Client: My target is a DUF6566 domain-containing protein from Burkholderia, possibly just one domain of it: MHKRIECHRDVFDGYEIIVESVQPAPGSTWMANVRVRKDGIESPRRYDFATEYETSDEATRAGIEIGRALVQSLRNAQRGID

My starting design is an 83-residue minibinder: SHYKVQAGQIIDFLKGAKKEPSKAQTLFIVDVLENVAEELKRLGDDDLALVLEAIDILEKNADRLKPEIAKEVVDILEEVVGN

Computed backbone of the complex, before any changes:
Amino acid sequence: MHKRIECHRDVFDGYEIIVESVQPAPGSTWMANVRVRKDGIESPRRYDFATEYETSDEATRAGIEIGRALVQSLRNAQRGID
Amino acid sequence: SHYKVQAGQIIDFLKGAKKEPSKAQTLFIVDVLENVAEELKRLGDDDLALVLEAIDILEKNADRLKPEIAKEVVDILEEVVGN
Repeated sequence: MHKRIECHRDVFDGYEIIVESVQPAPGSTWMANVRVRKDGIESPRRYDFATEYETSDEATRAGIEIGRALVQSLRNAQRGID
Repeated sequence: SHYKVQAGQIIDFLKGAKKEPSKAQTLFIVDVLENVAEELKRLGDDDLALVLEAIDILEKNADRLKPEIAKEVVDILEEVVGN
């Protein structure tokens, strides 16, 4: 199996968002995992098992949205806003 | 630990799925479990054998992951999370 992985990095609100879009086999749909990092501390990877994308770009954009939501959740928890 | 969180995400997906996972979804799970296995190798953890068994089952059934086979994988991973 020749999987493909494309990595994208985004910076949002002082966090680095790291998205991997993965095509598990040739001709397959793409799927995303996401983690966020600040000050050398990375979150666990979050996998989107349920959603398949036709292109790497679509998986990457979805991953960035997930990552930005995670960053906002972390920021809100730090400020006591839920 | 991170590997138990990752195993838990797989368990939740397989238990909550309304239809059989696609080949792409199944192979994506294999990719995740290969990362779990690498972490368990570094830790010298006995659960490595369980994770390798789950990978083997998934790879052999990637074209069609029947419900009873998905249940076997869930049972194995629940043991990993519970240890």

Where does it sit?

Consultant: Its first two helices lie against strands and loops of the target. All the structures and binding effects we discuss come from computation, not measurement.

The target's Tyr47 and Phe49 form an aromatic centre. Binder residues Ile10, Phe13 and Ile29 surround Phe49, while binder Phe28 and Val32 touch both residues. Helix 1 also runs past target Pro44 and Arg45, and helix 2 reaches target Lys3, Val22 and Met31. Between the helices, binder Ser22 hydrogen-bonds to target Glu52.

Client: In helix 2, binder Gln25 touches target Met31 and Glu52 and hydrogen-bonds to the Phe49 backbone. Would ordering Gln25Leu give me a better binder than I have now?

Consultant: No, a worse one is predicted. Leucine touches target Met31 and Phe49 without the hydrogen bond, and binder Phe13 loses contact with target Ala50. A branched side chain may fit this spot poorly. The starting design remains our baseline, the best so far.

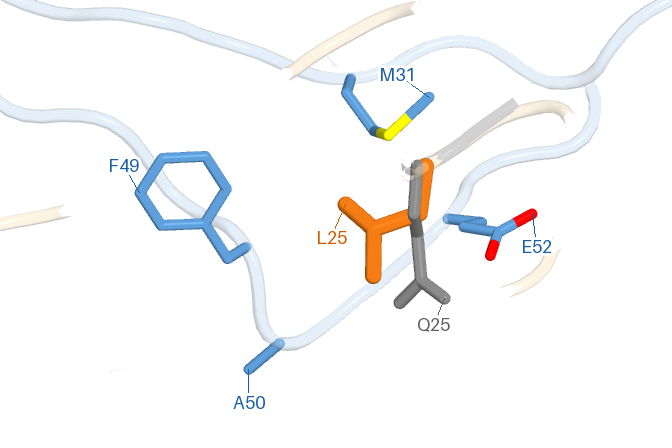
Gln25Leu near target Met31, Phe49 and Glu52, with the old side chain gray, the new one orange and target residues blue. Only one of the repeated predictions is pictured each time, with dashes for its possible hydrogen bonds; some don't hold up in repeat predictions, and the text doesn't count them.

Client: Binder Asp31, also in helix 2, forms a salt bridge with target Lys3. Does Asp31Tyr improve binding, or is it a liability?

Consultant: It improves predicted binding. Tyrosine lies against target Lys3, Ile5 and Val22 and hydrogen-bonds to Glu20, while binder Glu34 takes over the salt bridge. The ring probably helps by covering hydrophobic strand surface that aspartate leaves open. Asp31Tyr joins the baseline.

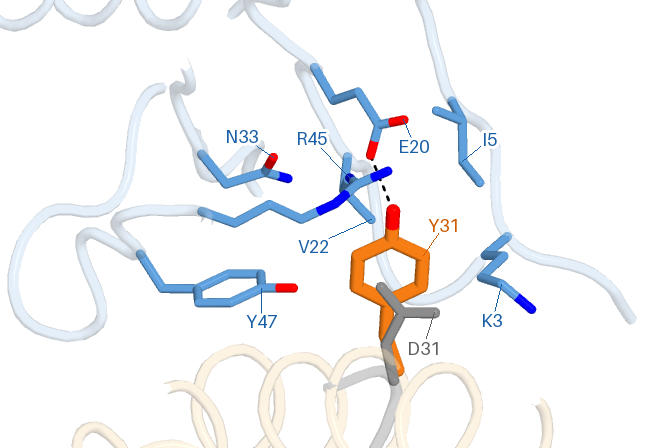
Asp31Tyr with target Lys3, Ile5, Glu20 and Val22.

Client: In helix 1, binder Gln9 hydrogen-bonds to the backbone of target Arg45 and Tyr47. Might Gln9Tyr be expected to bind more poorly?

Consultant: Yes, poorer binding is expected. Tyrosine touches target Phe49 instead, and the backbone bonds disappear. A bulky, rigid ring may be unable to follow this stretch of target as a slender side chain can.

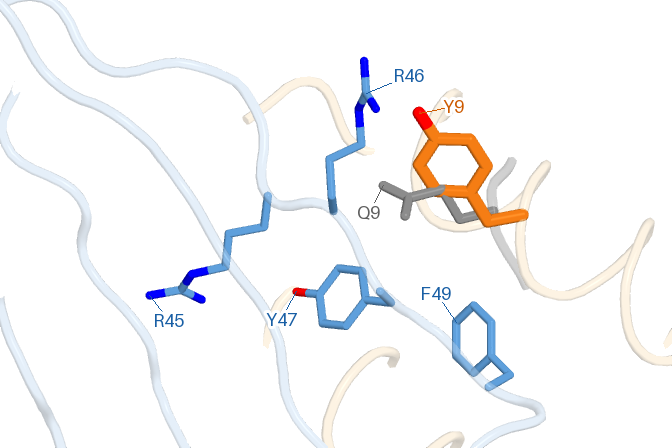
Gln9Tyr beside target Arg45, Tyr47 and Phe49.

Client: Binder Phe28, in helix 2, nestles among target Val22, Pro24, Met31, Tyr47 and Phe49. Would Phe28Trp give me a better binder?

Consultant: No, it is modelled as worse. Tryptophan keeps target Pro24, Met31 and Phe49 but loses Val22 and Tyr47. The larger ring system seems unable to settle as fully into this hydrophobic patch.

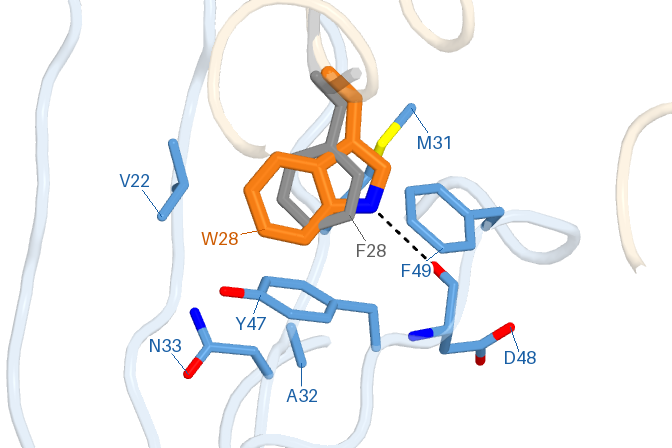
Phe28Trp among target Val22, Met31, Tyr47 and Phe49.

Client: Back at binder Gln25, which touches target Met31 and Glu52 and bonds to the Phe49 backbone, is Gln25Phe an improvement or a liability?

Consultant: A serious liability, by prediction. The binder adopts another pose, with Phe25 against target Tyr15, Lys38, Asp39 and Ile41. I infer that the original arrangement has no room for the ring.

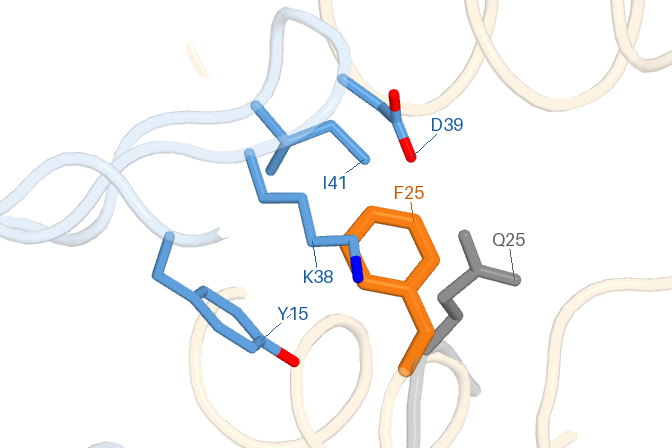
Gln25Phe near target Tyr15, Lys38, Asp39 and Ile41, with the old binder laid onto the new pose.

Client: Next door, binder Ala24 only grazes target Pro24, Ser28, Thr29, Met31 and Glu52. Might Ala24Phe bind more poorly?

Consultant: Yes, weaker binding is expected. Phenylalanine rests only on target Ser28, and binder Gln25 loses its contact with target Met31. The added bulk probably disturbs its neighbour without finding a pocket of its own.

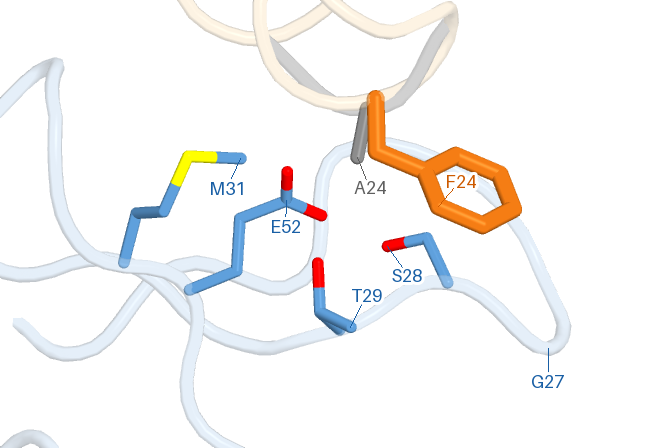
Ala24Phe beside target Ser28, Thr29, Met31 and Glu52.

Client: Binder Glu34, in helix 2, holds the salt bridge to target Lys3. Would ordering Glu34His get me a better binder?

Consultant: No, the prediction is far worse. Histidine makes no consistent target contact, and the binder sits differently. Being mostly uncharged, it cannot replace the attraction to lysine, which may help position the helix.

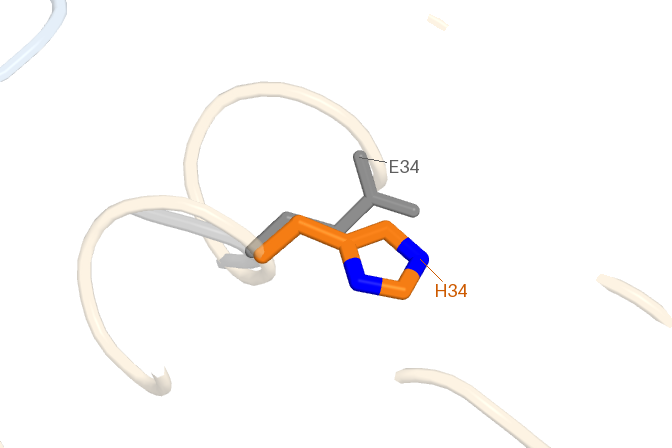
Glu34His with the old binder laid onto the new pose and no target residue near enough to draw.

Client: Binder Phe13, in helix 1, covers target Phe49 and Ala50. Does Phe13Ile help binding or hurt it?

Consultant: It hurts predicted binding badly. Isoleucine reaches only target Phe49, and binder Gln9 loses its bond to the target's Tyr47 backbone. The ring's reach and flat face probably seat this helix better than a shorter, branched side chain does.

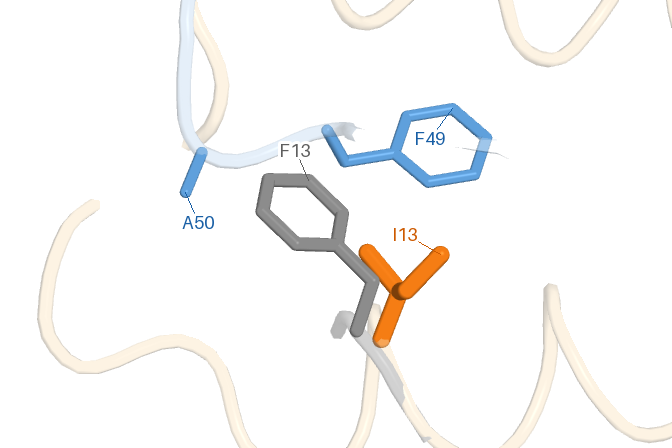
Phe13Ile against target Phe49 and Ala50.

Client: Binder Gln6, in helix 1, leans on target Tyr47. Should I expect Gln6Met to bind more poorly?

Consultant: No, predicted binding is similar. Methionine leans on the same tyrosine, so extra hydrophobicity alone appears to add nothing here. The baseline stays as it is.

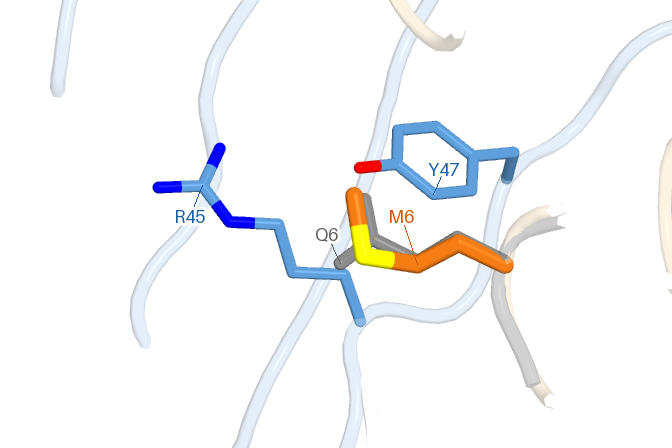
Gln6Met near target Arg45 and Tyr47.

Client: Its neighbour, binder Val5, touches target Pro44. Would Val5Leu be a better binder to order?

Consultant: No, it is modelled as equivalent. Leucine meets the same proline and nothing more, so its extra carbon apparently finds little to cover. Valine stays.

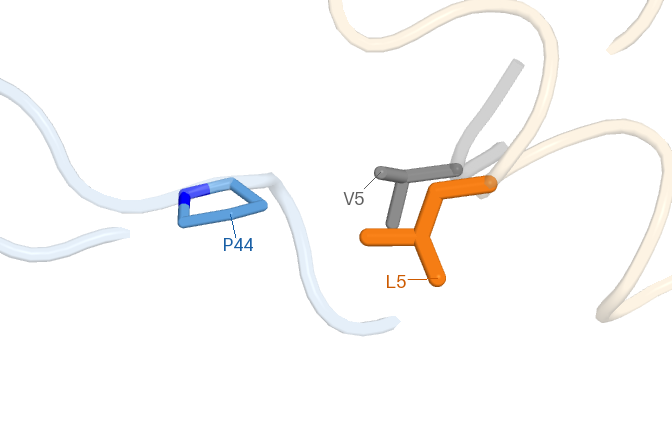
Val5Leu beside target Pro44.

Client: The next step returns to binder Glu34, the partner of target Lys3. Does Glu34Val improve binding, or is it a liability?

Consultant: It is a large predicted liability. Valine has no lasting target contact. Binder Gln6 gains a bond to the target's Arg45 backbone and binder Leu27 meets target Pro24, but binder Gln9 loses its backbone bonds. Removing the charge pair seems to unsettle even the other helix.

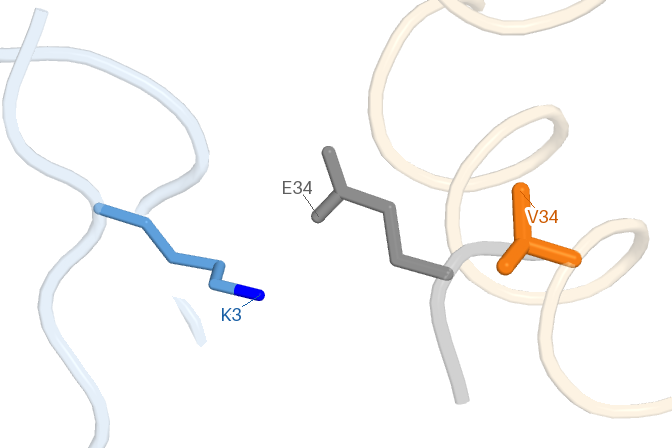
Glu34Val with target Lys3.

Client: Might Gln25Met bind more poorly, given the glutamine's contacts with target Met31, Glu52 and the Phe49 backbone?

Consultant: No, similar binding is expected, and the baseline keeps glutamine. Methionine touches target Met31 and Phe49. Binder Phe13 loses target Ala50, while binder Asn35 gains a hydrogen bond to target Tyr47. Methionine lacks the backbone bond just as leucine does, so that bond looks dispensable, and a flexible, unbranched shape may matter more.

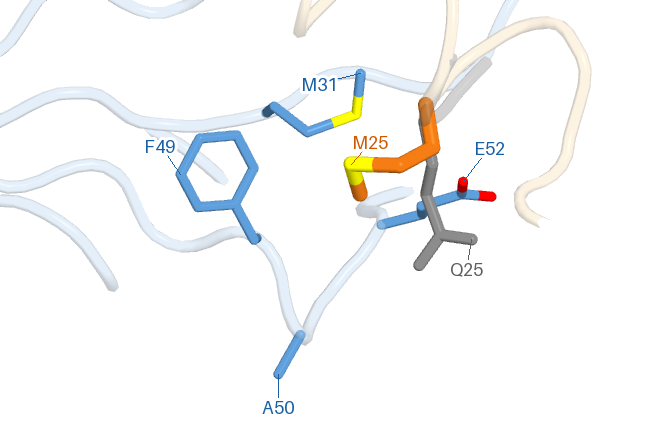
Gln25Met among target Met31, Phe49, Ala50 and Glu52.

Client: Gln25His replaces that same glutamine, with those same contacts. Would it give me a better binder?

Consultant: No, a far worse one is predicted. The variant cannot be placed reliably on the target, so there are no contacts to explain the result. Taken with phenylalanine, it suggests that rings fit poorly here.

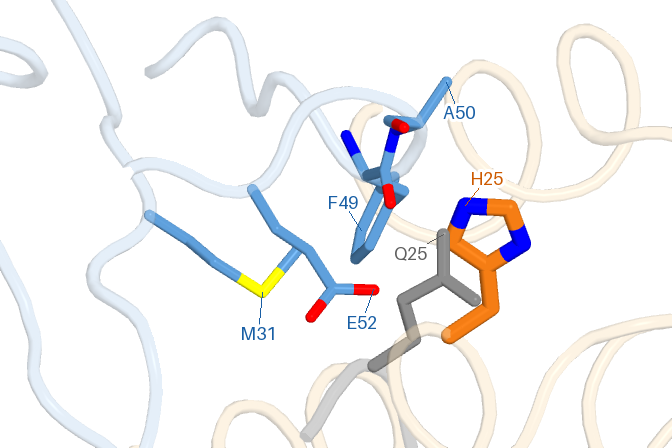
Gln25His laid onto the earlier design's pose, near target Met31, Phe49 and Glu52.

Client: Binder Gln6 still rests on target Tyr47. Is Gln6Glu an improvement or a liability?

Consultant: A predicted improvement. Glutamate lies against target Arg45 and Tyr47, hydrogen-bonding to the Arg45 backbone and to Tyr47. Binder His2 also gains contact with target Ser43 and a bond to the Glu42 backbone. The carboxylate, a good hydrogen-bond acceptor, may draw the start of helix 1 toward this loop. The baseline becomes Gln6Glu + Asp31Tyr.

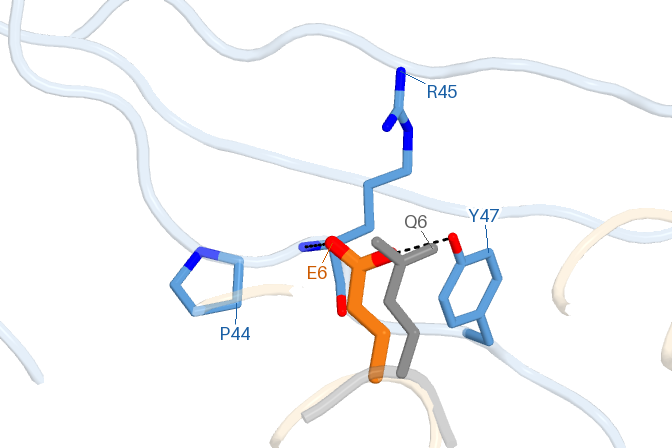
Gln6Glu with target Pro44, Arg45 and Tyr47.

Client: With binder Glu6 now bonded to target Arg45 and Tyr47, might Glu6Asp be expected to bind more poorly?

Consultant: Yes, far more poorly in the prediction. No trustworthy placement emerges, so contacts cannot tell us why. Aspartate is one carbon shorter and might hold its charge at the interface without reaching partners. Negative charge alone is apparently insufficient.

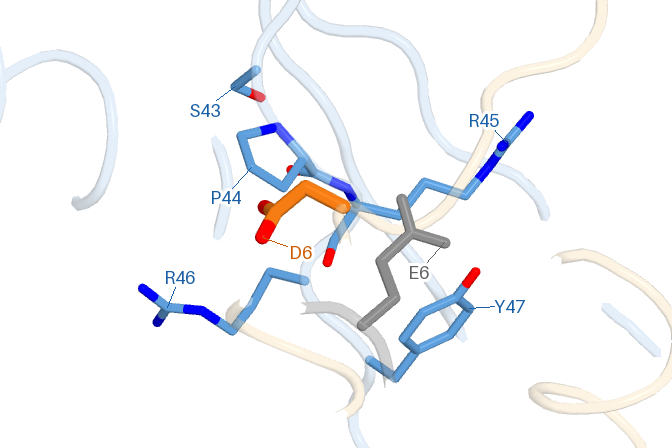
Glu6Asp laid onto the earlier design's pose, near target Pro44, Arg45 and Tyr47.

Client: Would ordering Glu34Leu, at the binder's salt bridge with target Lys3, improve on what I have?

Consultant: No, computed binding is much worse. Leucine finds no stable partner, and binder Tyr31 loses its hydrogen bond to target Glu20. Histidine, valine and leucine differ in shape but all remove the negative charge, making the lost salt bridge the likely common cause.

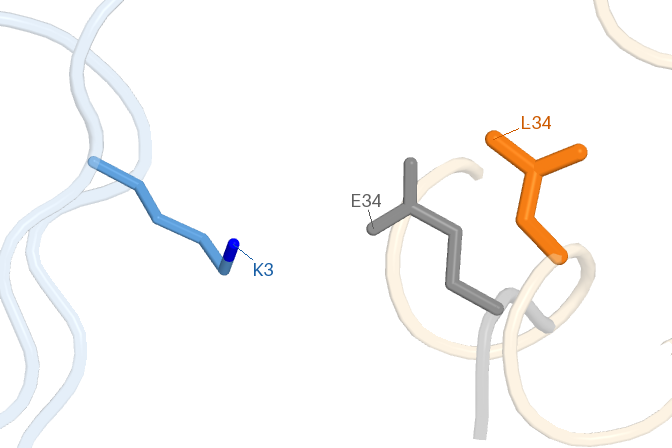
Glu34Leu with target Lys3.

Client: Binder Val32, in helix 2, sits against target Tyr47 and Phe49. Does Val32Ala improve binding, or is it a liability?

Consultant: It improves modelled binding. Alanine still touches both residues. Binder Phe28 now reaches the target's Ala32, and binder Asn35 hydrogen-bonds to target Tyr47, although binder Glu6 loses its own bond to that tyrosine. A smaller side chain probably lets helix 2 settle closer. Val32Ala joins the baseline.

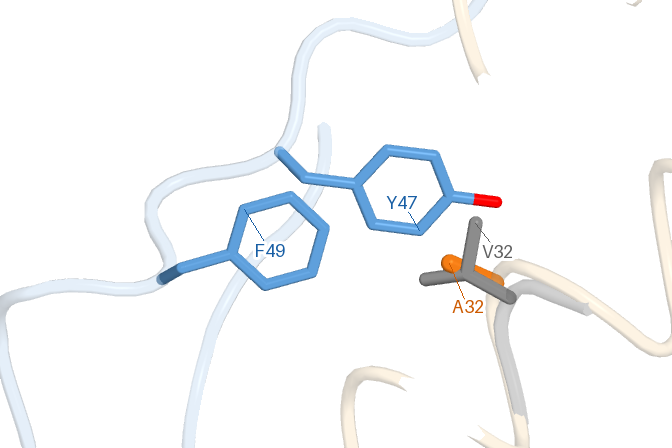
Val32Ala against target Tyr47 and Phe49.

Client: Binder Glu6 still touches target Arg45 and Tyr47 and bonds to the Arg45 backbone. Might Glu6Thr bind more poorly?

Consultant: No, about the same binding is expected. Threonine touches only target Tyr47, and binder His2 lets go of target Glu42 and Ser43. The contacts don't explain why these losses cost so little, though glutamate may matter less once its bond to the tyrosine is gone. Glu6 stays.

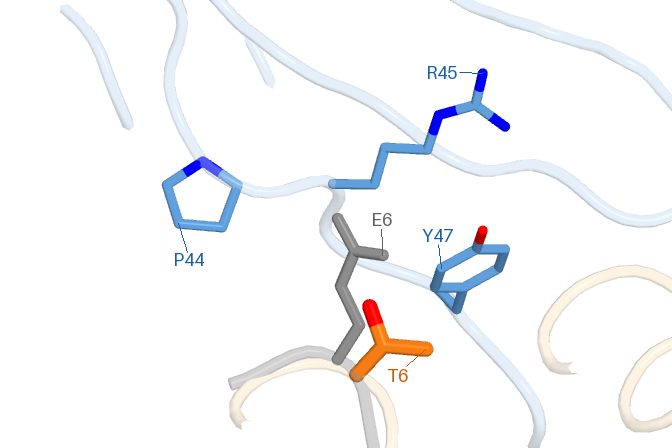
Glu6Thr near target Pro44, Arg45 and Tyr47.

Client: Binder Gln9 bonds to the backbone of target Arg45 and Tyr47. Would Gln9Met give me a better binder?

Consultant: No, an equivalent one is predicted, so glutamine stays. Methionine lies along target Arg45 and Arg46, and binder Tyr31 gains contact with target Tyr47. This flexible chain seems to make up for the lost hydrogen bonds through packing, as tyrosine does not.

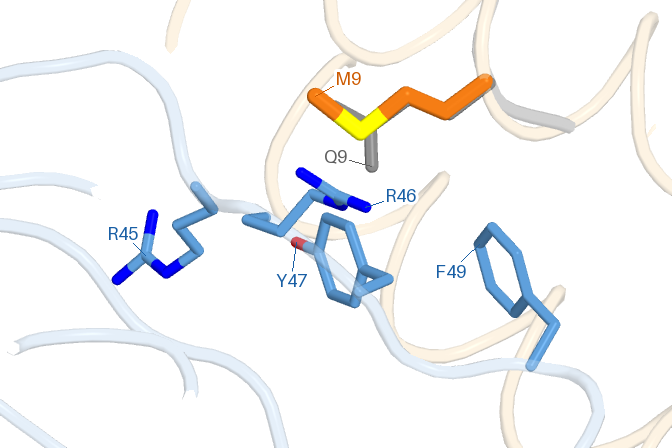
Gln9Met beside target Arg45, Arg46 and Tyr47.

Client: Which design ranks highest overall?

Consultant: Gln6Glu + Asp31Tyr + Val32Ala, which has a confidently modelled interface and is predicted to bind far better than the start. Its sequence is: SHYKVEAGQIIDFLKGAKKEPSKAQTLFIVYALENVAEELKRLGDDDLALVLEAIDILEKNADRLKPEIAKEVVDILEEVVGN

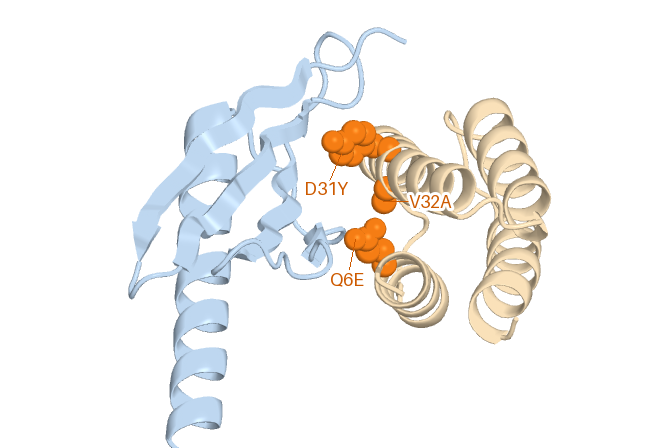
The whole final complex, with the target pale blue, the binder pale orange and the side chains from Gln6Glu + Asp31Tyr + Val32Ala as orange spheres.

Client: So what does this target want from a binder?

Consultant: The predictions favor a snug hydrophobic cover over target Tyr47 and Phe49. On the binder, that means phenylalanines at 13 and 28, alongside Ile10 and Ile29, and a small alanine at 32. Beside that core, they favor tyrosine at binder position 31, covering target Ile5 and Val22 and bonding to Glu20, with glutamate at binder position 34 to pair with target Lys3.

Along the target's backbone, they favor slender, flexible side chains at binder positions 9 and 25, where glutamine and methionine fare alike. At binder position 6, glutamate beats glutamine, though threonine matches it once binder Ala32 is present. Binder position 5 accepts valine or leucine.

They argue against rings at binder positions 9, 24 and 25, leucine at 25 and tryptophan at 28. The largest predicted losses come from a ring at 25, isoleucine at 13, aspartate at 6, and giving up the negative charge at 34.